A nanobody against a YjbQ family protein

The starting design is a 122-residue nanobody modelled against a helix and nearby loops of its target, a YjbQ family protein from Bacteria candidate phyla.

Target sequence: MTTTMPITLELQTQSAKEVVDITARVEALIGGASGGSCHLFLRQTTAGLMVVTNETGVPEDIMDILQTLTPPIAFRHDSRAHVAAHFLSALVGPSVHVPVRDGKLALGEFQRIVLMEFEGPRRREVEMRLLADA

Starting nanobody: QVQLQESGGGLVQPGGSLRLSCAASGFTFSDYYMYWVRQAPGEGREWVSVILPDGDEKYYADSVKGRFTIARDNVKNTLYLLMDSLKSDDTAVYYCAAKYADIYYPPKRLHWGQGTQVTVSS

Predicted structure:
């Protein structure tokens, strides 16, 4: 089994705060891969990657909950909103790892891979790699 | 029953162009990811390009980016690959492939066409 070279998913977000479901894009790019794992890494520091439920409205509620985690403290930086975006990016993290089986992401029935935009609109780059089983 | 038939292959000189077609039948074409995959003699299958069901999102292997264009016509149920600036390294059998785009349902194997030969000879 040969290792696939990294592929960059380029995404344009449309709003200041946004949940972008990227599952279909990732599913397309794993093609017919029979096994291994899919590793995704976001290359920016004001957004994050998560696996969340696809239940209507819940991903947006998760975004709203995340926004409440920035307490009203004094920041060294001039822009509170900018620092908050970096904080949430660090908290959520830039990466997800999903098993691959028989041409499909081995996600549970309600799981979706989402990019969480904290400071949009912006071009986002997600590096994707398929790693073979050991 | 998924049926895929490629056409448009042939012999071409370096720097030349070809357009491959893949006629699809036996399924709802607009519900599928569509792929071009190639296989050079003595080598494994190499992913070339993918186009998502709506036709707006397209991805290419680095080796062909900027030279090849994938497209689909969901009315005619046809997949295309426009190949420009062909090189000897592009010599291969080119396969059309399809995968059902419902990510909720357990995975299906890729469905494959029979392939069409592209030869770029110096």
């Amino acid at each position: 089994m040969t290792t696939t070279m990294p592929i960059t998913l380029e995404l344009q977000t449309q709003s200041a705060k946004e949940v972008v479901d990227i599952t279909a894009r990732v599913e397309a790019l794993i093609g017919g891969a029979s096994g291994g794992s899919c590793h995704l890494f976001l290359r920016q520091t004001t957004a994050g990657l998560m696996v969340v439920t696809n239940e209507t409205g819940v991903p947006e509620d998760i975004m709203d909950i995340l926004q409440t985690l920035t307490p009203p403290i004094a920041f060294r930086h001039d822009s509170r909103a900018h620092v908050a975006a970096h904080f949430l990016s660090a908290l959520v993290g830039p990466s997800v790892h999903v098993p691959v089986r028989d041409g499909k992401l081995a996600l549970g029935e309600f799981q979706r891979i989402v990019l969480m935009e904290f400071e949009g609109p912006r071009r986002r780059e997600v590096e994707m790699r398929l790693l073979a089983d050991a | 029953q998924v049926q895929l038939q490629e056409s448009g292959g042939g012999l071409v000189q370096p720097g030349g162009s070809l357009r491959l077609s893949c006629a699809a039948s036996g399924f709802t074409f607009s519900d599928y990811y569509m792929y071009w995959v190639r296989q050079a003699p003595g080598e494994g299958r190499e992913w070339v390009s993918v186009i998502l069901p709506d036709g707006d999102e397209k991805y290419y292997a680095d080796s062909v980016k900027g030279r090849f264009t994938i497209a689909r016509d969901n009315v005619k149920n046809t997949l295309y690959l426009l190949m420009d600036s062909l090189k000897s390294d592009d010599t291969a059998v080119y396969y059309c492939a399809a995968k059902y785009a419902d990510i909720y349902y357990p995975p299906k194997r890729l469905h494959w066409g029979q392939g069409t030969q592209v030869t770029v000879s110096s």

Numbering is sequential along each chain. Binder Tyr33, Tyr35, Val50 and Leu52 surround target Ala28 on the helix, while binder Glu57 pairs with target Arg25 and binder Tyr59 covers target Leu9 and Leu29. CDR3 reaches the target loop bearing Lys104 and Glu109. All structures and binding outcomes here are predicted, not measured. Each variant is made from, and compared with, the working design, the best so far.

1. Y35M is predicted to be far worse than the starting design. In CDR1, Tyr35 rests on target Ala28 and Gly31 and hydrogen-bonds to the Ala28 backbone. Methionine offers neither ring nor hydroxyl, and the variant has no reliable placement.

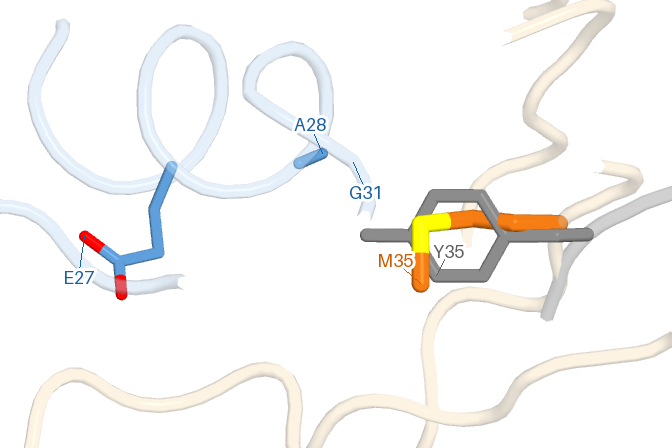
Y35M is shown with the old side chain in gray, the new in orange, and target Glu27, Ala28 and Gly31 in blue. Dashes in these pictures mark polar contacts in a single prediction; the discussion ignores those that don't recur across predictions.

2. Y35F is evaluated for binding, and the prediction is strongly unfavorable. The ring remains, yet the pose becomes uncertain, suggesting that the hydroxyl and its bond to the target backbone matter.

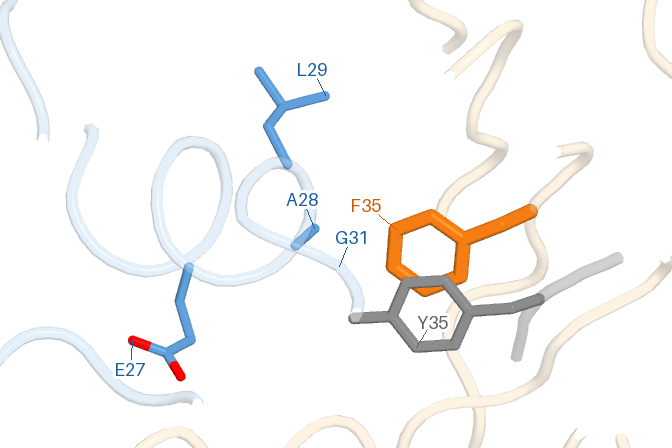
Y35F is shown beside target Glu27, Ala28, Leu29 and Gly31.

3. Per the model, binding after D102M+K108R moves neither up nor down. In CDR3, Met102 gains a backbone hydrogen bond to target Lys104, while position 108 loses a marginal contact with target Asp102. Neither edit is kept.

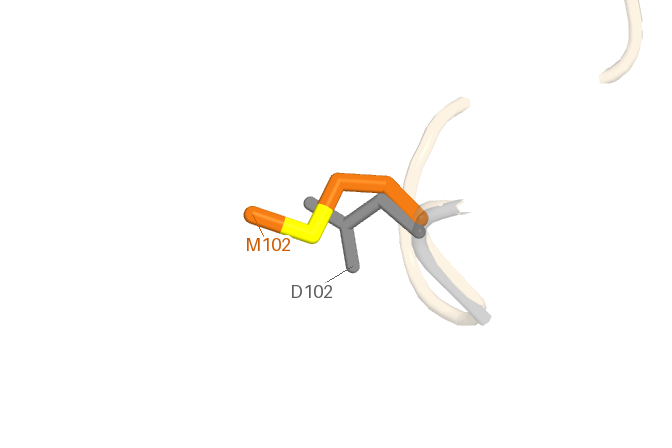
D102M is shown with no target residue close enough to draw.

4. Y59Q, set against the working design, is computed to be far worse. The complex is no longer modelled with confidence, possibly because glutamine alone cannot replace this CDR2 ring over target Leu9 and Leu29.

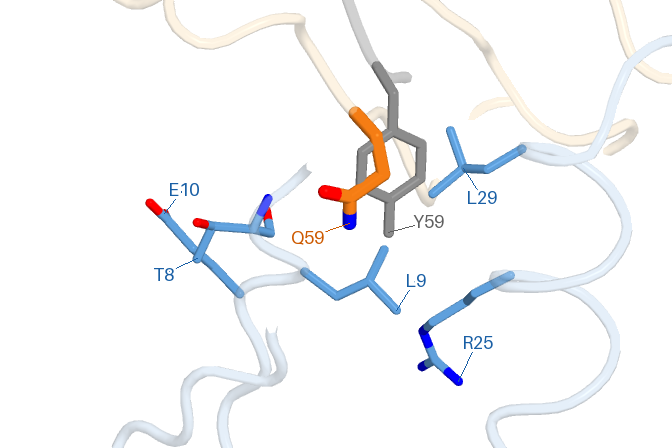
Y59Q is shown near target Leu9, Arg25 and Leu29.

5. For Y35L, the predicted effect on binding is strongly unfavorable. No dependable pose emerges, and hydrophobic bulk again seems a poor substitute for tyrosine against the target helix.

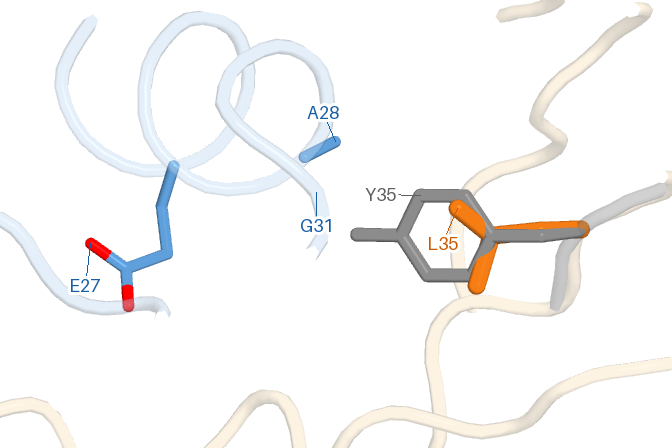
Y35L is laid onto the earlier pose beside target Glu27, Ala28 and Gly31.

6. Modelled binding after Y59D moves sharply downward. A short, charged side chain probably suits the two target leucines poorly, although the structure is too uncertain to confirm this.

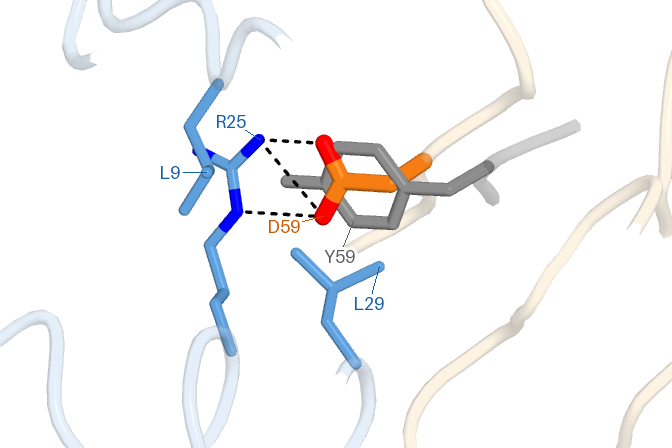
Y59D is shown with target Leu9, Arg25 and Leu29.

7. V50T is predicted to be worse than the working design. Val50 in CDR2 lies against target Ala28. Threonine is similar in size, so added polarity is the likely cost, but its contacts cannot be assigned.

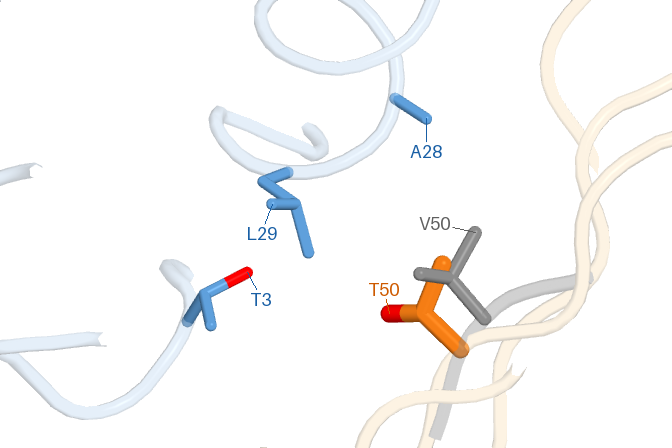
V50T is shown with target Thr3, Ala28 and Leu29.

8. Y35G+Y59N receives a strongly unfavorable binding prediction. Both tyrosines are removed from the helix face, leaving no trustworthy pose, and their shares of the loss cannot be separated.

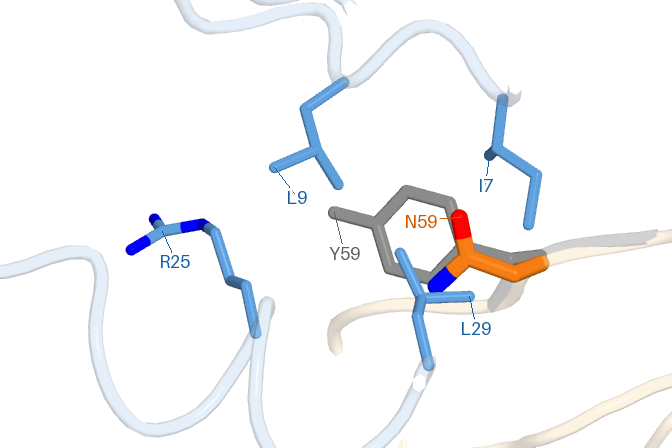
Y59N is laid onto the earlier pose near target Ile7, Leu9, Arg25 and Leu29.

9. Per the model, binding after Y105G moves sharply upward. Tyr105 in CDR3 contributes only a backbone hydrogen bond to target Lys104, which glycine merely grazes, and binder Tyr104 gains contact with target Phe110. These contacts hardly explain so large a gain; shedding the ring may let the loop settle. This variant becomes the working design.

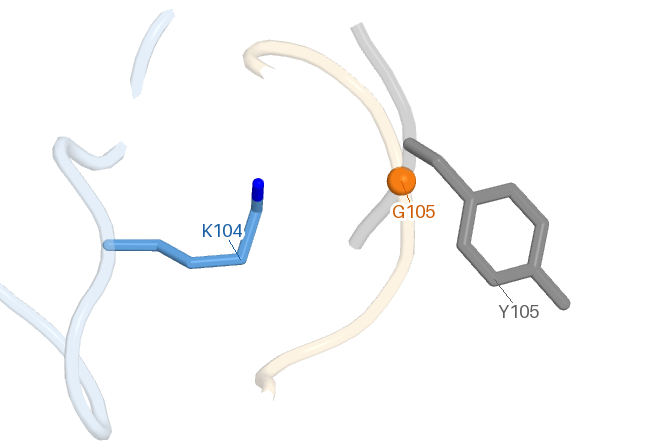
Y105G is shown beside target Lys104.

10. Y33F+K108G is computed to be better than the working design. In CDR1, Phe33 keeps the ring's contacts with target Glu27 and Ala28 and adds Ala24. Binder Gly108 replaces the lysine's glancing contacts with a backbone-to-backbone hydrogen bond to target Asp102. Either edit could be responsible, and both are carried forward.

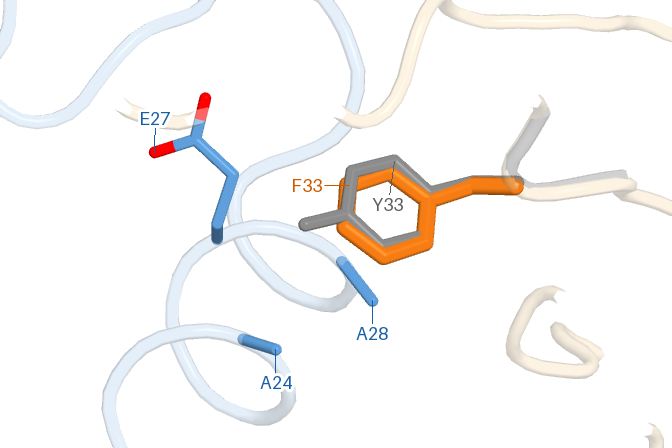
Y33F is shown with target Ala24, Glu27 and Ala28.

11. E57D is evaluated for binding, and the prediction is neutral. The shorter CDR2 side chain preserves the salt bridge to target Arg25 and also lies against it, so either acid appears to serve. The edit is not retained here.

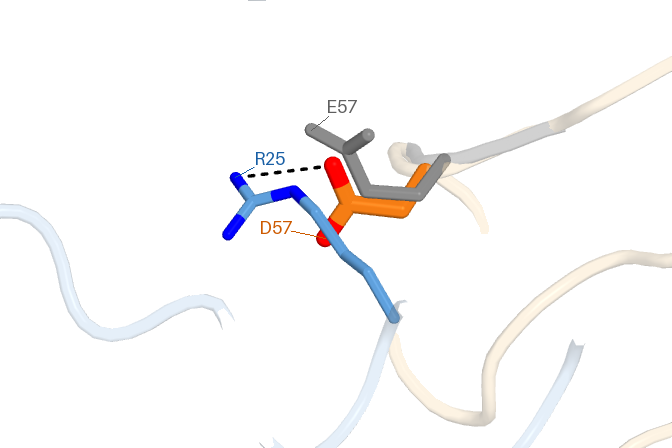
E57D is shown beside target Arg25.

12. Modelled binding after Y59P+I103V+Y104W+P106L falls steeply. Binder Pro59 keeps target Leu29 but loses Arg25, and binder Val103 no longer reaches target Thr23 and Glu27. Binder Trp104 lacks the tyrosine's hydrogen bonds to the target backbone at Glu109 and Gln111. A new backbone bond between binder Leu106 and target Lys104 apparently fails to compensate.

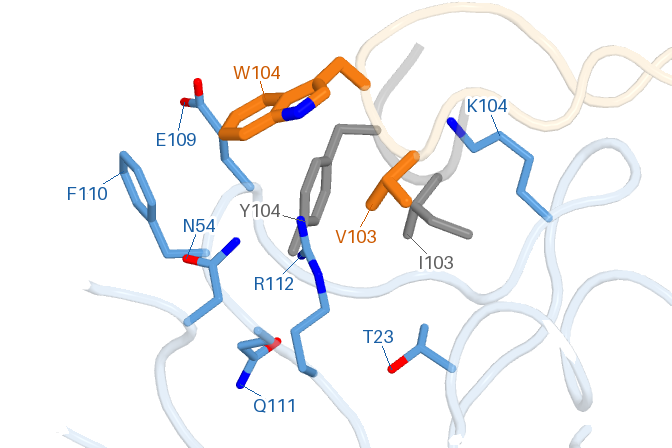
Y104W and I103V are shown near target Thr23, Lys104, Glu109, Phe110 and Gln111.

13. Y35I+E57Q+Y59W+I103N is predicted to be far worse than the working design. Four binder residues touching the helix change together, and no reliable complex results. Losing Tyr35 might suffice, given the single edits there, but no cause is isolated.

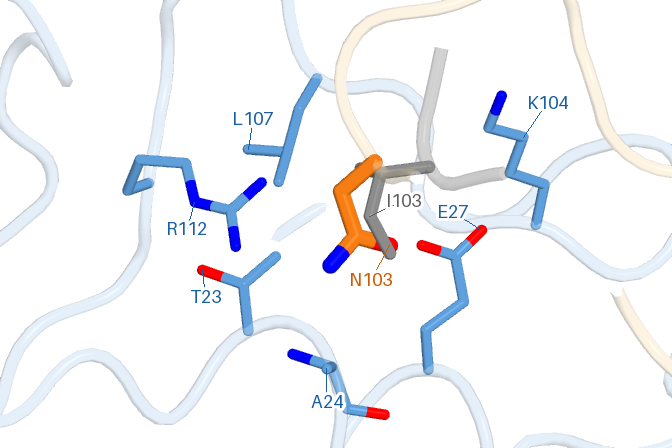
I103N is shown near target Thr23, Glu27 and Lys104.

14. For E57D+G105A+G108K+L110I, the predicted effect on binding is favorable. Binder Asp57 keeps the bridge to target Arg25, and target Lys104 gains a backbone hydrogen bond with binder Ala105 and packing from binder Pro107. Binder Lys108 gives up the bond to target Asp102, and binder Ile110 only brushes target Gly32, where leucine covers Gly31 and Gly32. Closer contact with Lys104 may outweigh these losses. All four edits enter the working design.

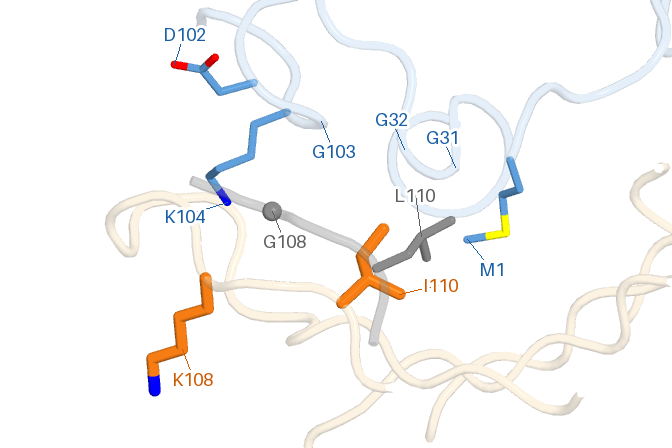
L110I and G108K are shown near target Gly31, Gly32, Asp102 and Lys104.

15. Per the model, binding after F33V+P106Y moves sharply downward. Binder Val33 retains target Ala28 but loses Ala24 and Glu27. Binder Tyr106 leans on target Lys104, while the backbone bonds to that residue from binder Asp102 and Ala105 disappear. Either disruption could underlie the drop.

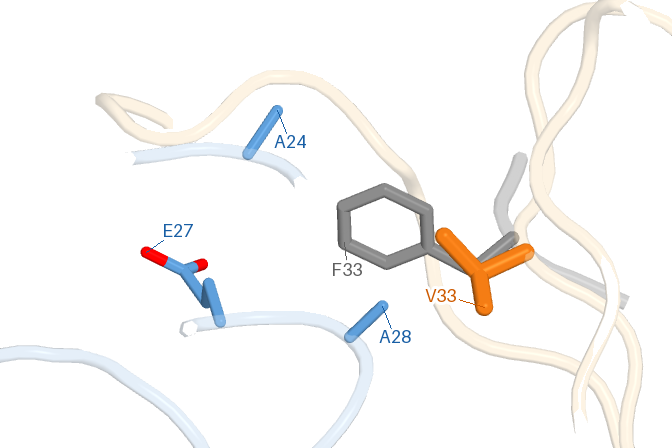
F33V is shown with target Ala24, Glu27 and Ala28.

16. F33Y+Y59K+I103L+Y104W is computed to be far worse than the working design. Binder Lys59 would bring positive charge near target Arg25, and binder Trp104 lacks the tyrosine hydroxyl, but without a credible pose these explanations remain conjecture.

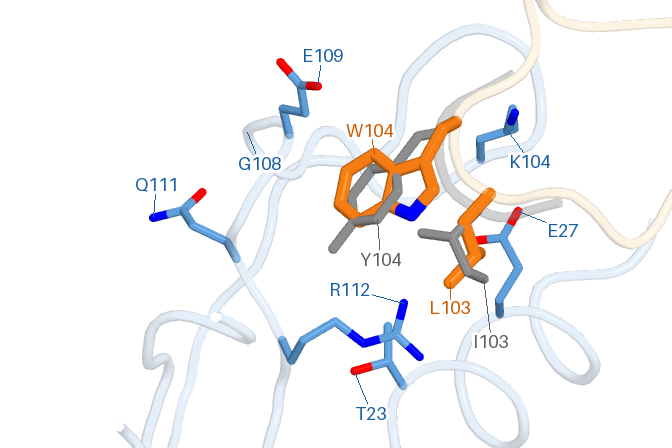
Y104W and I103L are shown near target Thr23, Glu27, Glu109 and Gln111.

17. D57Y+Y59E+Y104Q+I110W receives a neutral binding prediction. Binder Tyr57 forfeits the salt bridge but covers target Arg25 and Leu29, perhaps standing in for the ring at 59, where glutamate touches only Leu29. Binder Gln104 hydrogen-bonds to target Arg112 and the target backbone at Gly108 and Gln111, and binder Trp110 spreads over target Met1, Gly31 and Gly32. Gains and losses seem to cancel, and the working design stands.

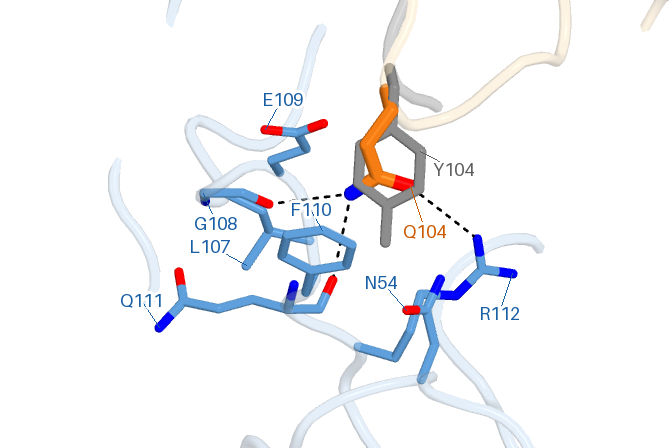
Y104Q is shown near target Gly108, Glu109, Gln111 and Arg112.

18. Modelled binding after F33Y+K99T falls steeply. Lys99 in CDR3 hydrogen-bonds to the target backbone at Glu27, Gly31 and Gly103, whereas threonine only skims target Met1. Binder Tyr33 trades contact with target Ala24 for a hydrogen bond to Glu27. Earlier working designs accommodate Tyr33, so losing the lysine is the likelier cause, though it is not tested alone.

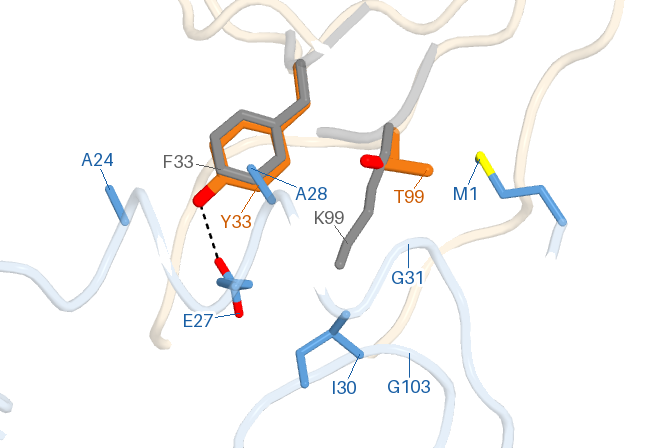
F33Y and K99T are shown near target Ala24, Glu27, Gly31 and Gly103.

The best design overall is variant 14, which differs from the start by Y33F+E57D+Y105A+L110I. It is predicted to bind far better than the starting design, and its interface is modelled with confidence.

Final nanobody: QVQLQESGGGLVQPGGSLRLSCAASGFTFSDYFMYWVRQAPGEGREWVSVILPDGDDKYYADSVKGRFTIARDNVKNTLYLLMDSLKSDDTAVYYCAAKYADIYAPPKRIHWGQGTQVTVSS

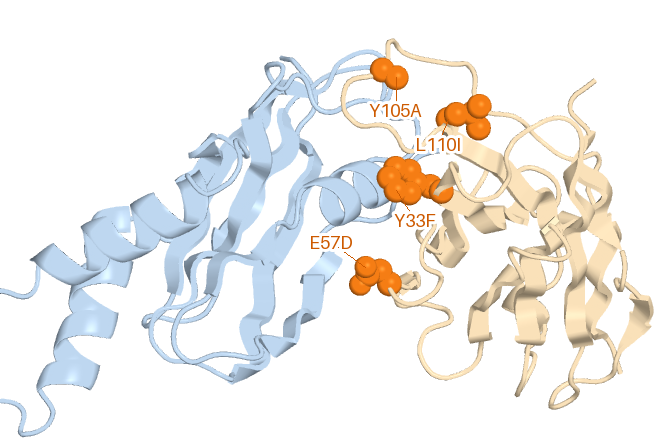
The final complex is shown with the target in pale blue, the binder in pale orange and side chains that differ from the start as orange spheres.

The predictions favor a binder that encloses the target helix around Ala28 and hydrogen-bonds to the exposed backbone nearby. On the binder, this means tyrosine with its hydroxyl at 35, nonpolar valine at 50, and probably an aromatic ring at 33 and lysine at 99. Either acid at 57 pairs with target Arg25. Tyrosine is preferred at 59, over target Leu9 and Leu29; its loss is tolerated only alongside other edits that include a ring at 57.

In CDR3, the predictions favor a small residue at 105 and a backbone lying along target Lys104. Evidence from combined edits also supports isoleucine at 103 and a side chain at 104, tyrosine or glutamine, that bonds to the backbone around target Gln111. They weigh against replacing binder Tyr35, placing a polar residue at 50 or 59 without compensation, and putting bulky tyrosine at 105, and, less certainly, against shortening the side chains at 33 or 99.